A surface that mixes oily side chains with long, positively charged ones poses a problem for any binder: the nonpolar atoms must be covered without stranding the polar groups away from water. The site considered here, formed by helices and loops of a bacterial ArsR family transcriptional regulator, is such a surface, and the binder is a nanobody. All structures and outcomes below are model predictions, and none has been checked by experiment.

Target sequence: MMSHEGELYRQHVRLSLLRCLVKAADYSLNDSILCDMLRAVRFSVTRDQVRGELYWLAEQGLLRIETYDTITVAVLTERGQDVAIGTASHPGIKRPSAR

Starting nanobody: EVQLVESGGGLVQAGDSLRLSCTASGRTSDINYVAWFRQAPGKEREFVSVIQLLLEMTDYADSVRGRFSISADSAKNTVYLQMNSLKPEDTAVYYCAVSRGFVFLGYVSESDFDHWGQGTQVTVSS

In silico complex, binder last:
């Protein structure tokens, strides 16, 4: 089981992934680009960690995944958009401060 | 070297609004987070609000959540704090601060911030 600090860090990573997607054209980005964006804001993540979080988010219905060999493409669902901007909440994701 | 200048403070009545500005100049290209802190007379400086500039992720202290709003205008290198429904307990010197590193939203600390402005006084009379 991850530590409490590790779990909170993953919740923050998950919110940041949704925020990247909501700002993207067609609400879609691949795992390589998402990893680069998270690193640009100074998250310490690997591409494998990003892909793992994308699968978790997909299980929650917050995005859809299309997989090609070594590339994972994430597409934000309508519910994922609501969580990203704070109009809905999810217990495994850092709450954005929309209000 | 980055320089931060706060403005927009003043004397207002309870219930009023103010908008504070924090304008950055000098070395600004790698600023990651901008925050507002405040310090009331005789108290420790406390966190108010933070924004991560690229993704526009924000957070607020519980005491101001729903009343204050942080935003950024990247074209002007300026971050704003809109303060609505002001109360006497909001009276403080408000400081802006920047970080080029990682700030863990929800666990914001003074030690996360590299550079600080000189502050602007906000006084809310009853």
């Amino acid at each position: 089981m991850m530590s409490h600090e590790g779990e909170l860090y993953r919740q923050h990573v998950r919110l940041s992934l949704l925020r990247c997607l909501v700002k993207a054209a067609d609400y879609s980005l691949n795992d390589s680009i998402l990893c680069d964006m998270l690193r640009a804001v100074r998250f310490s993540v690997t591409r494998d960690q990003v892909r793992g979080e994308l699968y978790w988010l997909a299980e929650q219905g917050l995005l859809r995944i299309e997989t090609y060999d070594t590339i994972t493409v994430a597409v934000l669902t309508e519910r994922g958009q609501d969580v990203a901007i704070g109009t809905a909440s999810h217990p495994g994701i850092k709450r954005p401060s929309a209000r | 070297e980055v320089q931060l200048v706060e403005s927009g403070g003043g004397l207002v009545q309870a219930g009023d609004s103010l908008r504070l500005s924090c304008t950055a100049s000098g070395r600004t290209s790698d600023i990651n987070y901008v925050a507002w802190f405040r310090q009331a007379p005789g108290k420790e400086r406390e966190f108010v609000s933070v924004i991560q500039l690229l993704l526009e992720m924000t957070d607020y202290a519980d005491s101001v959540r729903g009343r204050f709003s942080i935003s950024a205008d990247s074209a002007k290198n300026t971050v704003y704090l809109q303060m609505n429904s002001l109360k006497p307990e909001d009276t403080a010197v408000y400081y802006c601060a920047v970080s080029r590193g990682f700030v863990f939203l929800g666990y914001v600390s003074e030690s996360d911030f590299d550079h600080w402005g000189q502050g602007t006084q906000v006084t809310v009379s009853s």

Residues are numbered sequentially along each chain, without an antibody numbering scheme. The nanobody meets the target mainly through its variable loops, CDR1, CDR2 and CDR3. Each trial edits the best design so far, called the parent, and is compared with it.

The first trial, T58H in CDR2, is level with the parent by the score. The binder's Thr58 hydrogen-bonds with the target's Ser97, whereas histidine only grazes Ser97 and Arg99. Those bonds seem to contribute little on balance, and threonine stays.

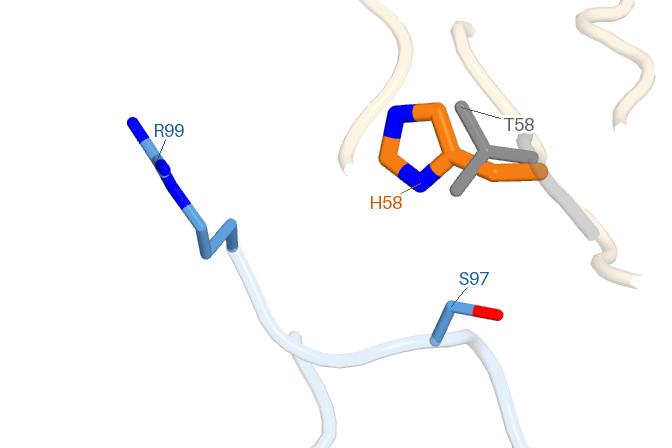
T58H beside target Ser97 and Arg99, with the old side chain in gray, the new one in orange and target residues in blue. These views use one predicted model apiece and draw its polar contacts as dashes; the text follows the consensus of the predictions, so the two can differ.

Combining L54A and M57L in CDR2 with F102Y and G106S in CDR3 gives an inferior score. In the parent, Leu54 rests on target Val41, Met57 on Leu15, Ser16 and Arg19, and Phe102 among Tyr9, His12, Arg42 and Phe43, while Gly106 skims Lys94. Alanine removes nonpolar surface and tyrosine adds a hydroxyl, but the variant has no reliable modelled pose, and no single edit can be blamed.

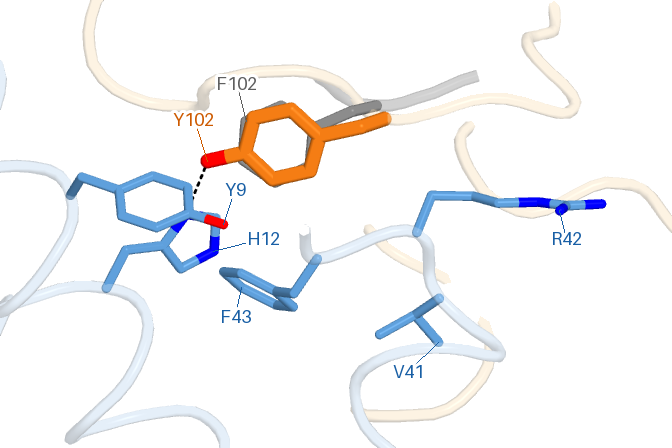
F102Y with target Tyr9, His12, Val41, Arg42 and Phe43.

The CDR3 pair F104V and L105Y is inferior by the score. The binder's Phe104 lies across target Leu8, Tyr9 and His12, and Leu105 leans on His12. Valine may be too short to cover this helix, or tyrosine too bulky next door; the variant's placement is too uncertain to tell.

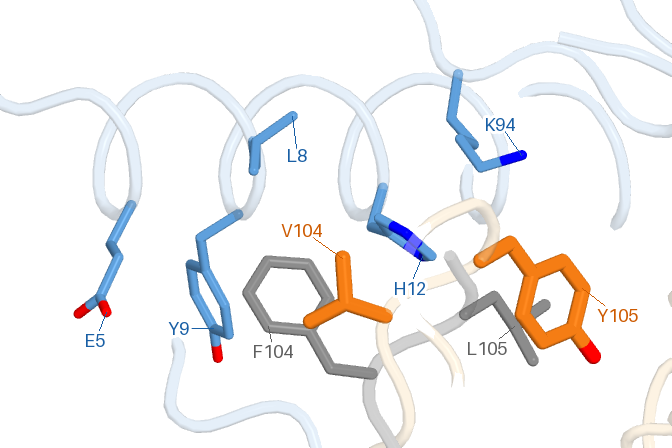
L105Y and F104V near target Leu8, Tyr9, His12 and Lys94.

G101Q, F102I, F104S and Y107F, all in CDR3, together score as inferior to the parent, with no dependable pose. The binder's Gly101 brushes target Arg42, and Tyr107 packs against Leu8. Removing the rings at 102 and 104 strips much of the cover from target Tyr9 and His12, a plausible though unisolated cause.

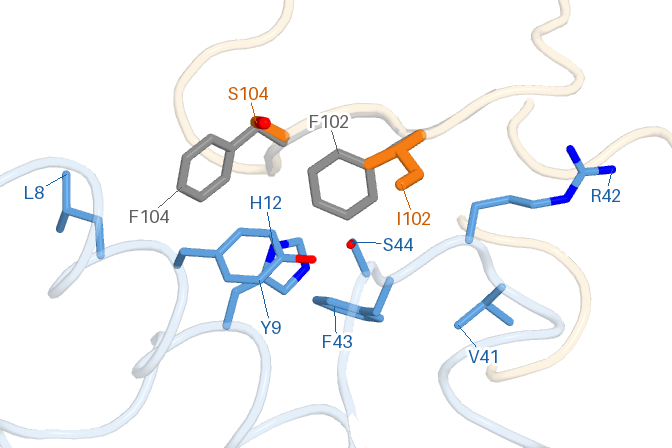
F102I and F104S, laid onto the parent's pose, near target Leu8, Tyr9, His12, Arg42 and Phe43.

D59Q alone, in CDR2, is inferior by the score. The binder's Asp59 forms a salt bridge with target Lys94 and a hydrogen bond with Ser97. Glutamine is longer and uncharged, and the model can no longer place the binder with confidence. A short carboxylate may suit this positively charged stretch of the target.

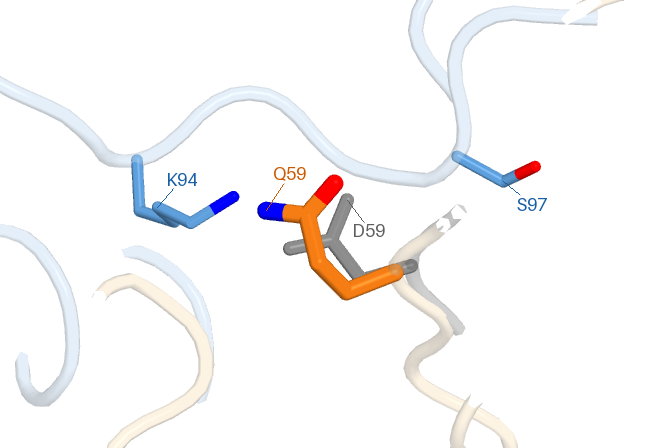
D59Q beside target Lys94 and Ser97.

With Y33K in CDR1 and F102H in CDR3, the score is inferior and the pose uncertain. The binder's Tyr33 has only a glancing contact with target Val41. Lysine would bring positive charge toward a cationic region, and histidine would put a smaller, more polar ring against target Tyr9 and Phe43. Either could be costly.

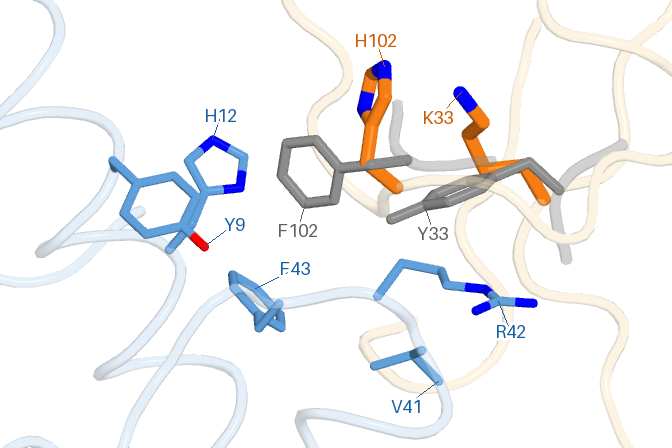
F102H and Y33K near target Tyr9, His12, Val41, Arg42 and Phe43.

F104Y in CDR3 is superior by the score and becomes the parent. Like phenylalanine, tyrosine packs on target Leu8 and Tyr9, but here it reaches Met2 in place of His12. It probably preserves the flat packing face while offering a hydroxyl to the surroundings. The salt bridge from binder Asp59 to target Lys94 disappears, so a better score does not require that ion pair.

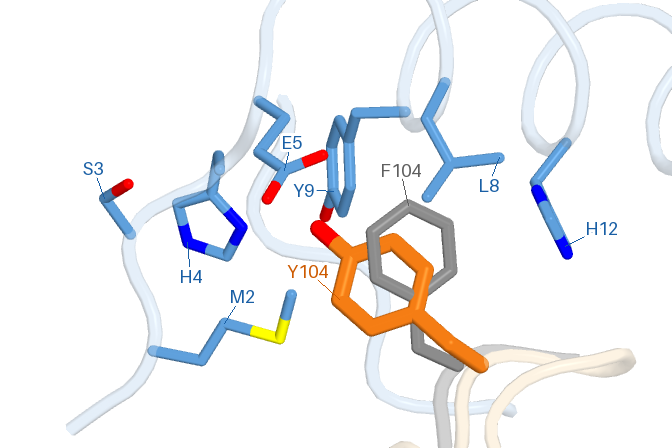
F104Y with target Met2, Leu8, Tyr9 and His12.

L54F in CDR2 and V103I in CDR3 together give a superior score, and both are carried forward. The binder's Leu54 packs on target Val41, and phenylalanine extends that contact to Met37. Neither valine nor isoleucine at 103 touches the target steadily. Wider coverage of the nonpolar patch is the likelier explanation, although the edits are not separated.

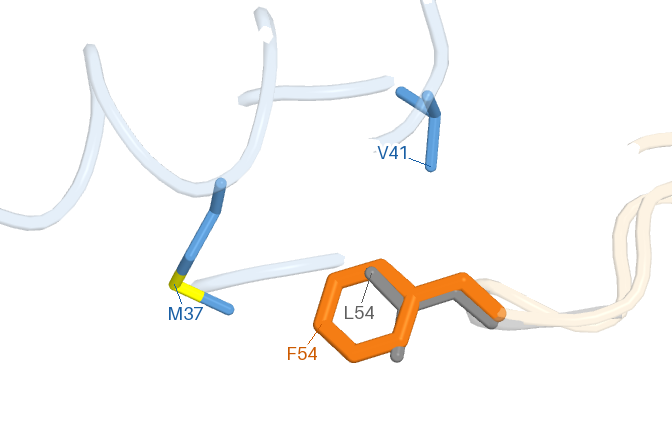
L54F against target Met37 and Val41.

The CDR3 set G101P, F102P, Y104V and Y107E is far inferior by the score, and no credible pose emerges. It removes the aromatic side chains that cover target Leu8, Tyr9, His12 and Phe43. Consecutive prolines also restrict the loop's backbone, and glutamate puts a charge where a ring met Leu8, so both shape and chemistry may suffer.

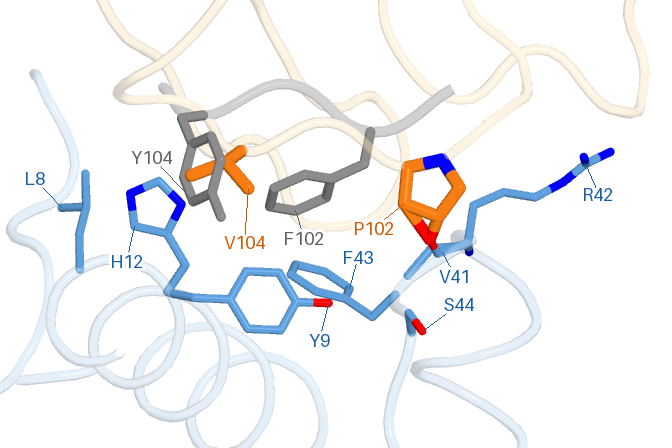
F102P and Y104V near target Leu8, Tyr9, His12 and Phe43.

For Q52D with E56N in CDR2, the score is markedly inferior and the binder's position unresolved. Its Gln52 packs on target Val41, and Glu56 bonds to Arg19 through its backbone. Aspartate would place a shorter, charged group beside a nonpolar one. Asparagine could in principle keep a backbone bond, but it gives up a negative charge near the arginine.

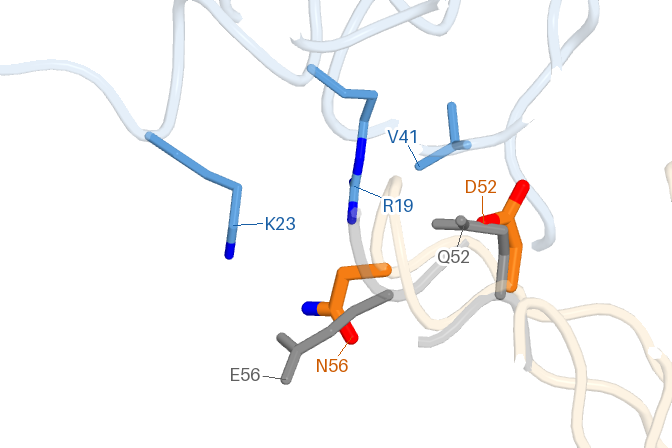
Q52D and E56N, laid onto the parent's pose, near target Arg19, Lys23 and Val41.

Y104S with L105S in CDR3 also proves far inferior by the score. In this parent, Tyr104 spans target Leu8, Tyr9 and His12, and the backbone of Leu105 bonds to His12. The serine variant has no trustworthy pose. Serine retains a hydroxyl but offers almost no packing surface, which suggests that this part of the loop needs bulk.

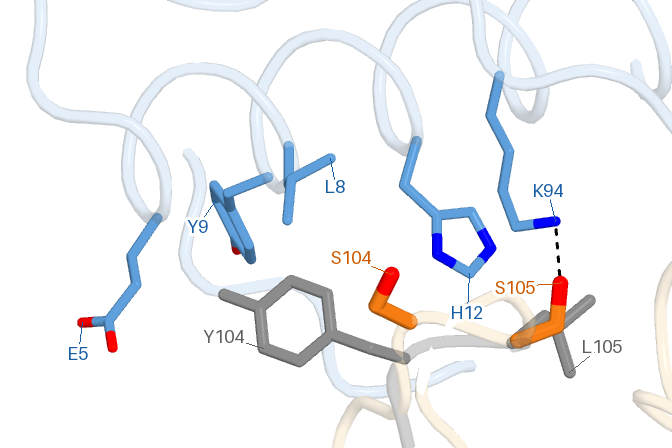
Y104S and L105S near target Leu8, Tyr9 and His12.

M57L in CDR2 leaves the score essentially unchanged, and the parent stands. Methionine and leucine both pack on target Leu15 and Arg19, so either medium-sized nonpolar side chain appears adequate.

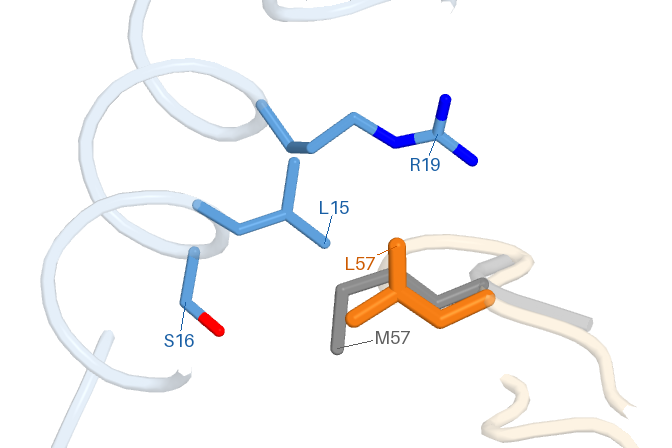
M57L against target Leu15, Ser16 and Arg19.

D59T in CDR2 is greatly inferior by the score and leaves no convincing pose. The binder's Asp59 now makes only faint contact with target Ser97, so direct contacts do not explain the loss. Since glutamine and threonine are both neutral, longer-range attraction to the target may matter, as may a role for aspartate within the nanobody.

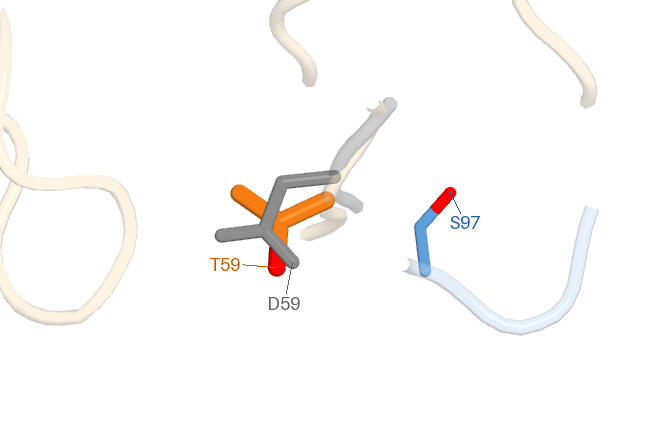
D59T beside target Ser97.

D30S in CDR1, M57L and T58Y in CDR2, and R100L in CDR3 make a design far superior by the score, and it becomes the parent. The binder's Asp30 scarcely reaches target Arg42, whereas Ser30 forms a backbone hydrogen bond to it. Thr58 had come to sit only loosely by target Ser97; Tyr58 bonds to it through the backbone and packs on Arg99, as a flat ring can against arginine. Leu100 keeps the backbone bond that Arg100 made to target Arg42 while removing a like charge from its vicinity. Leu57 repeats methionine's contacts and made no difference alone, so the gain probably lies among the other edits.

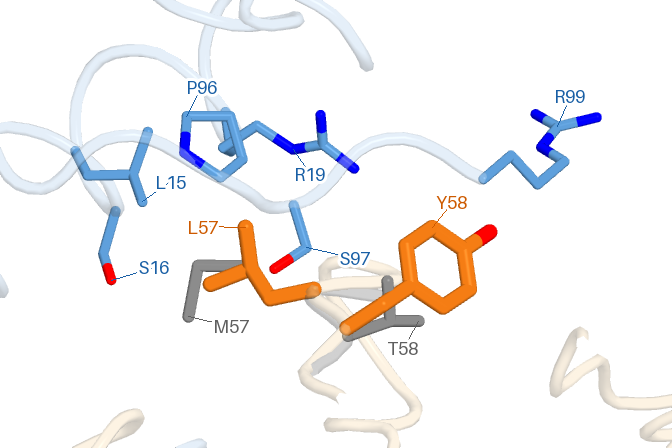
M57L and T58Y with target Leu15, Arg19, Ser97 and Arg99.

F54I and Y58N in CDR2, joined by F102Y and Y104T in CDR3, are far inferior by the score. The parent's Phe54 covers target Lys23, Met37 and Val41, its Tyr58 lies on Arg99, and its Tyr104 on the helix bearing Leu8. Shrinking all of these rings, while adding a hydroxyl at 102, may remove too much packing. No pose is secure enough to apportion the loss.

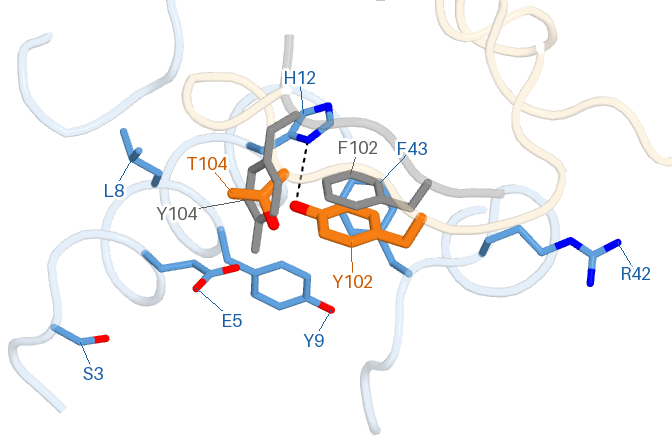
F102Y and Y104T near target Leu8, Tyr9, His12, Arg42 and Phe43.

Taken alone, F102Y in CDR3 is inferior by the score. Tyrosine keeps phenylalanine's packing on target Tyr9, His12, Arg42 and Phe43 and adds a hydrogen bond to His12. However, the binder's Ser30 and Leu105 lose their backbone bonds to Arg42 and His12, and Tyr104 leaves target Tyr9 while gaining contact with Lys94. Accommodating the hydroxyl seems to shift the interface, so a new hydrogen bond can cost more than it returns.

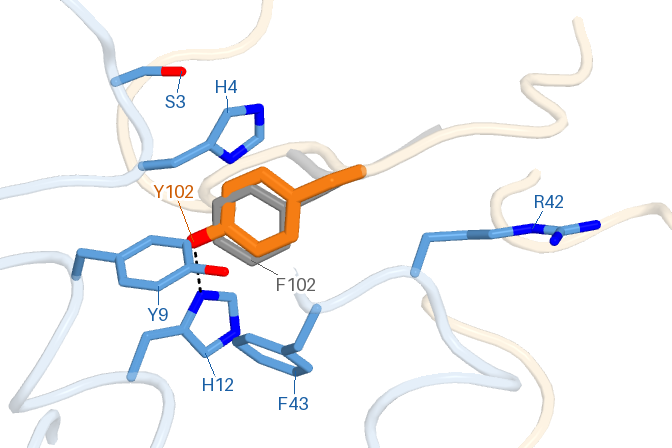
F102Y with target Tyr9, His12, Arg42 and Phe43.

A far inferior score follows from S30R in CDR1, L55I and Y58T in CDR2, and G101F in CDR3, and the pose is indeterminate. The binder's Ser30 and Gly101 both lie by target Arg42, where arginine could be repelled and phenylalanine crowded. Leu55 packs on target Ser16, Arg19 and Cys20, with a backbone bond to Arg19, and isoleucine branches differently. Threonine also gives up the ring that rests on Arg99.

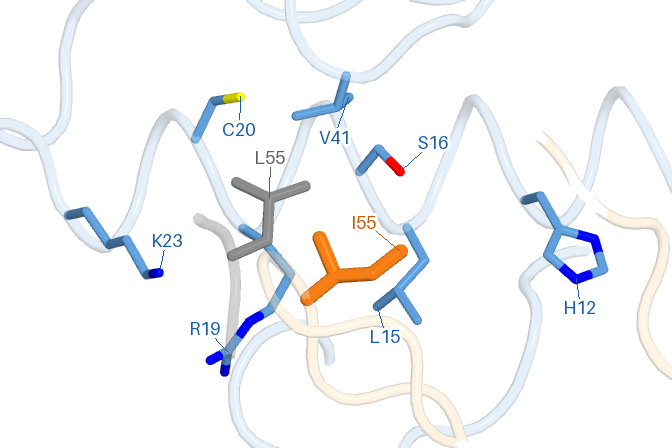
L55I near target Ser16, Arg19 and Cys20.

I31T in CDR1 is about equal to the parent by the score and is not retained. Neither side chain makes a lasting contact with the target, which fits the indifference.

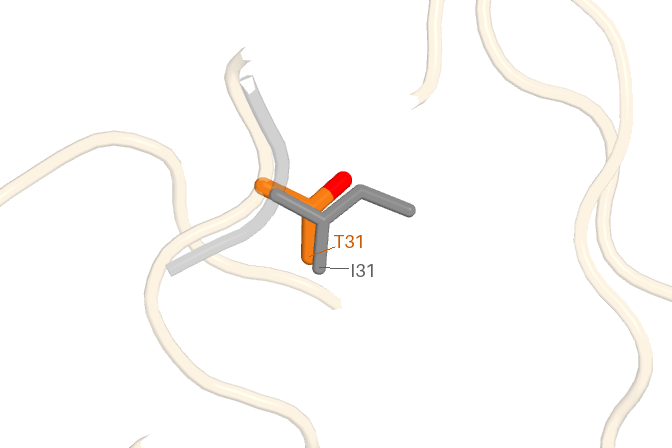
I31T, with no target residue close enough to be drawn.

The best design overall carries D30S, L54F, M57L, T58Y, R100L, V103I and F104Y. It is far superior to the starting nanobody by the score, and its interface is predicted with moderate confidence.

Final nanobody: EVQLVESGGGLVQAGDSLRLSCTASGRTSSINYVAWFRQAPGKEREFVSVIQLFLELYDYADSVRGRFSISADSAKNTVYLQMNSLKPEDTAVYYCAVSLGFIYLGYVSESDFDHWGQGTQVTVSS

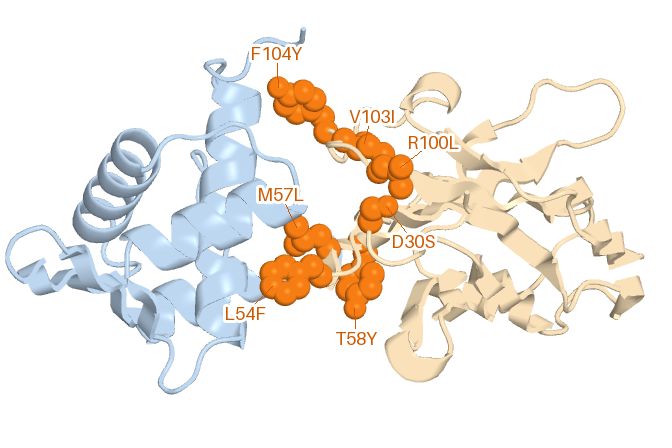
The final complex, with the target in pale blue, the binder in pale orange and the side chains that differ from the start as orange spheres.

The predictions favor a binder that covers this site with aromatic rings and secures them with backbone hydrogen bonds. Against target Leu8, Tyr9, His12 and Phe43, they prefer phenylalanine at binder position 102 and tyrosine at 104, each supported by a single edit. With less certainty, they favor phenylalanine at 54 over target Met37 and Val41, and tyrosine at 58 against Arg99. Leucine at 55 and leucine or methionine at 57 cover the helix around target Arg19, while neutral serine at 30 and leucine at 100 bond to Arg42 through their backbones.

The same predictions favor keeping aspartate at binder position 59, even without a lasting salt bridge. They count against a hydroxyl on the ring at 102 and, on evidence from combined edits only, against small replacements for the interface rings, changes to the Gln52 and Glu56 pair, and added positive charge or crowding near target Val41 and Arg42.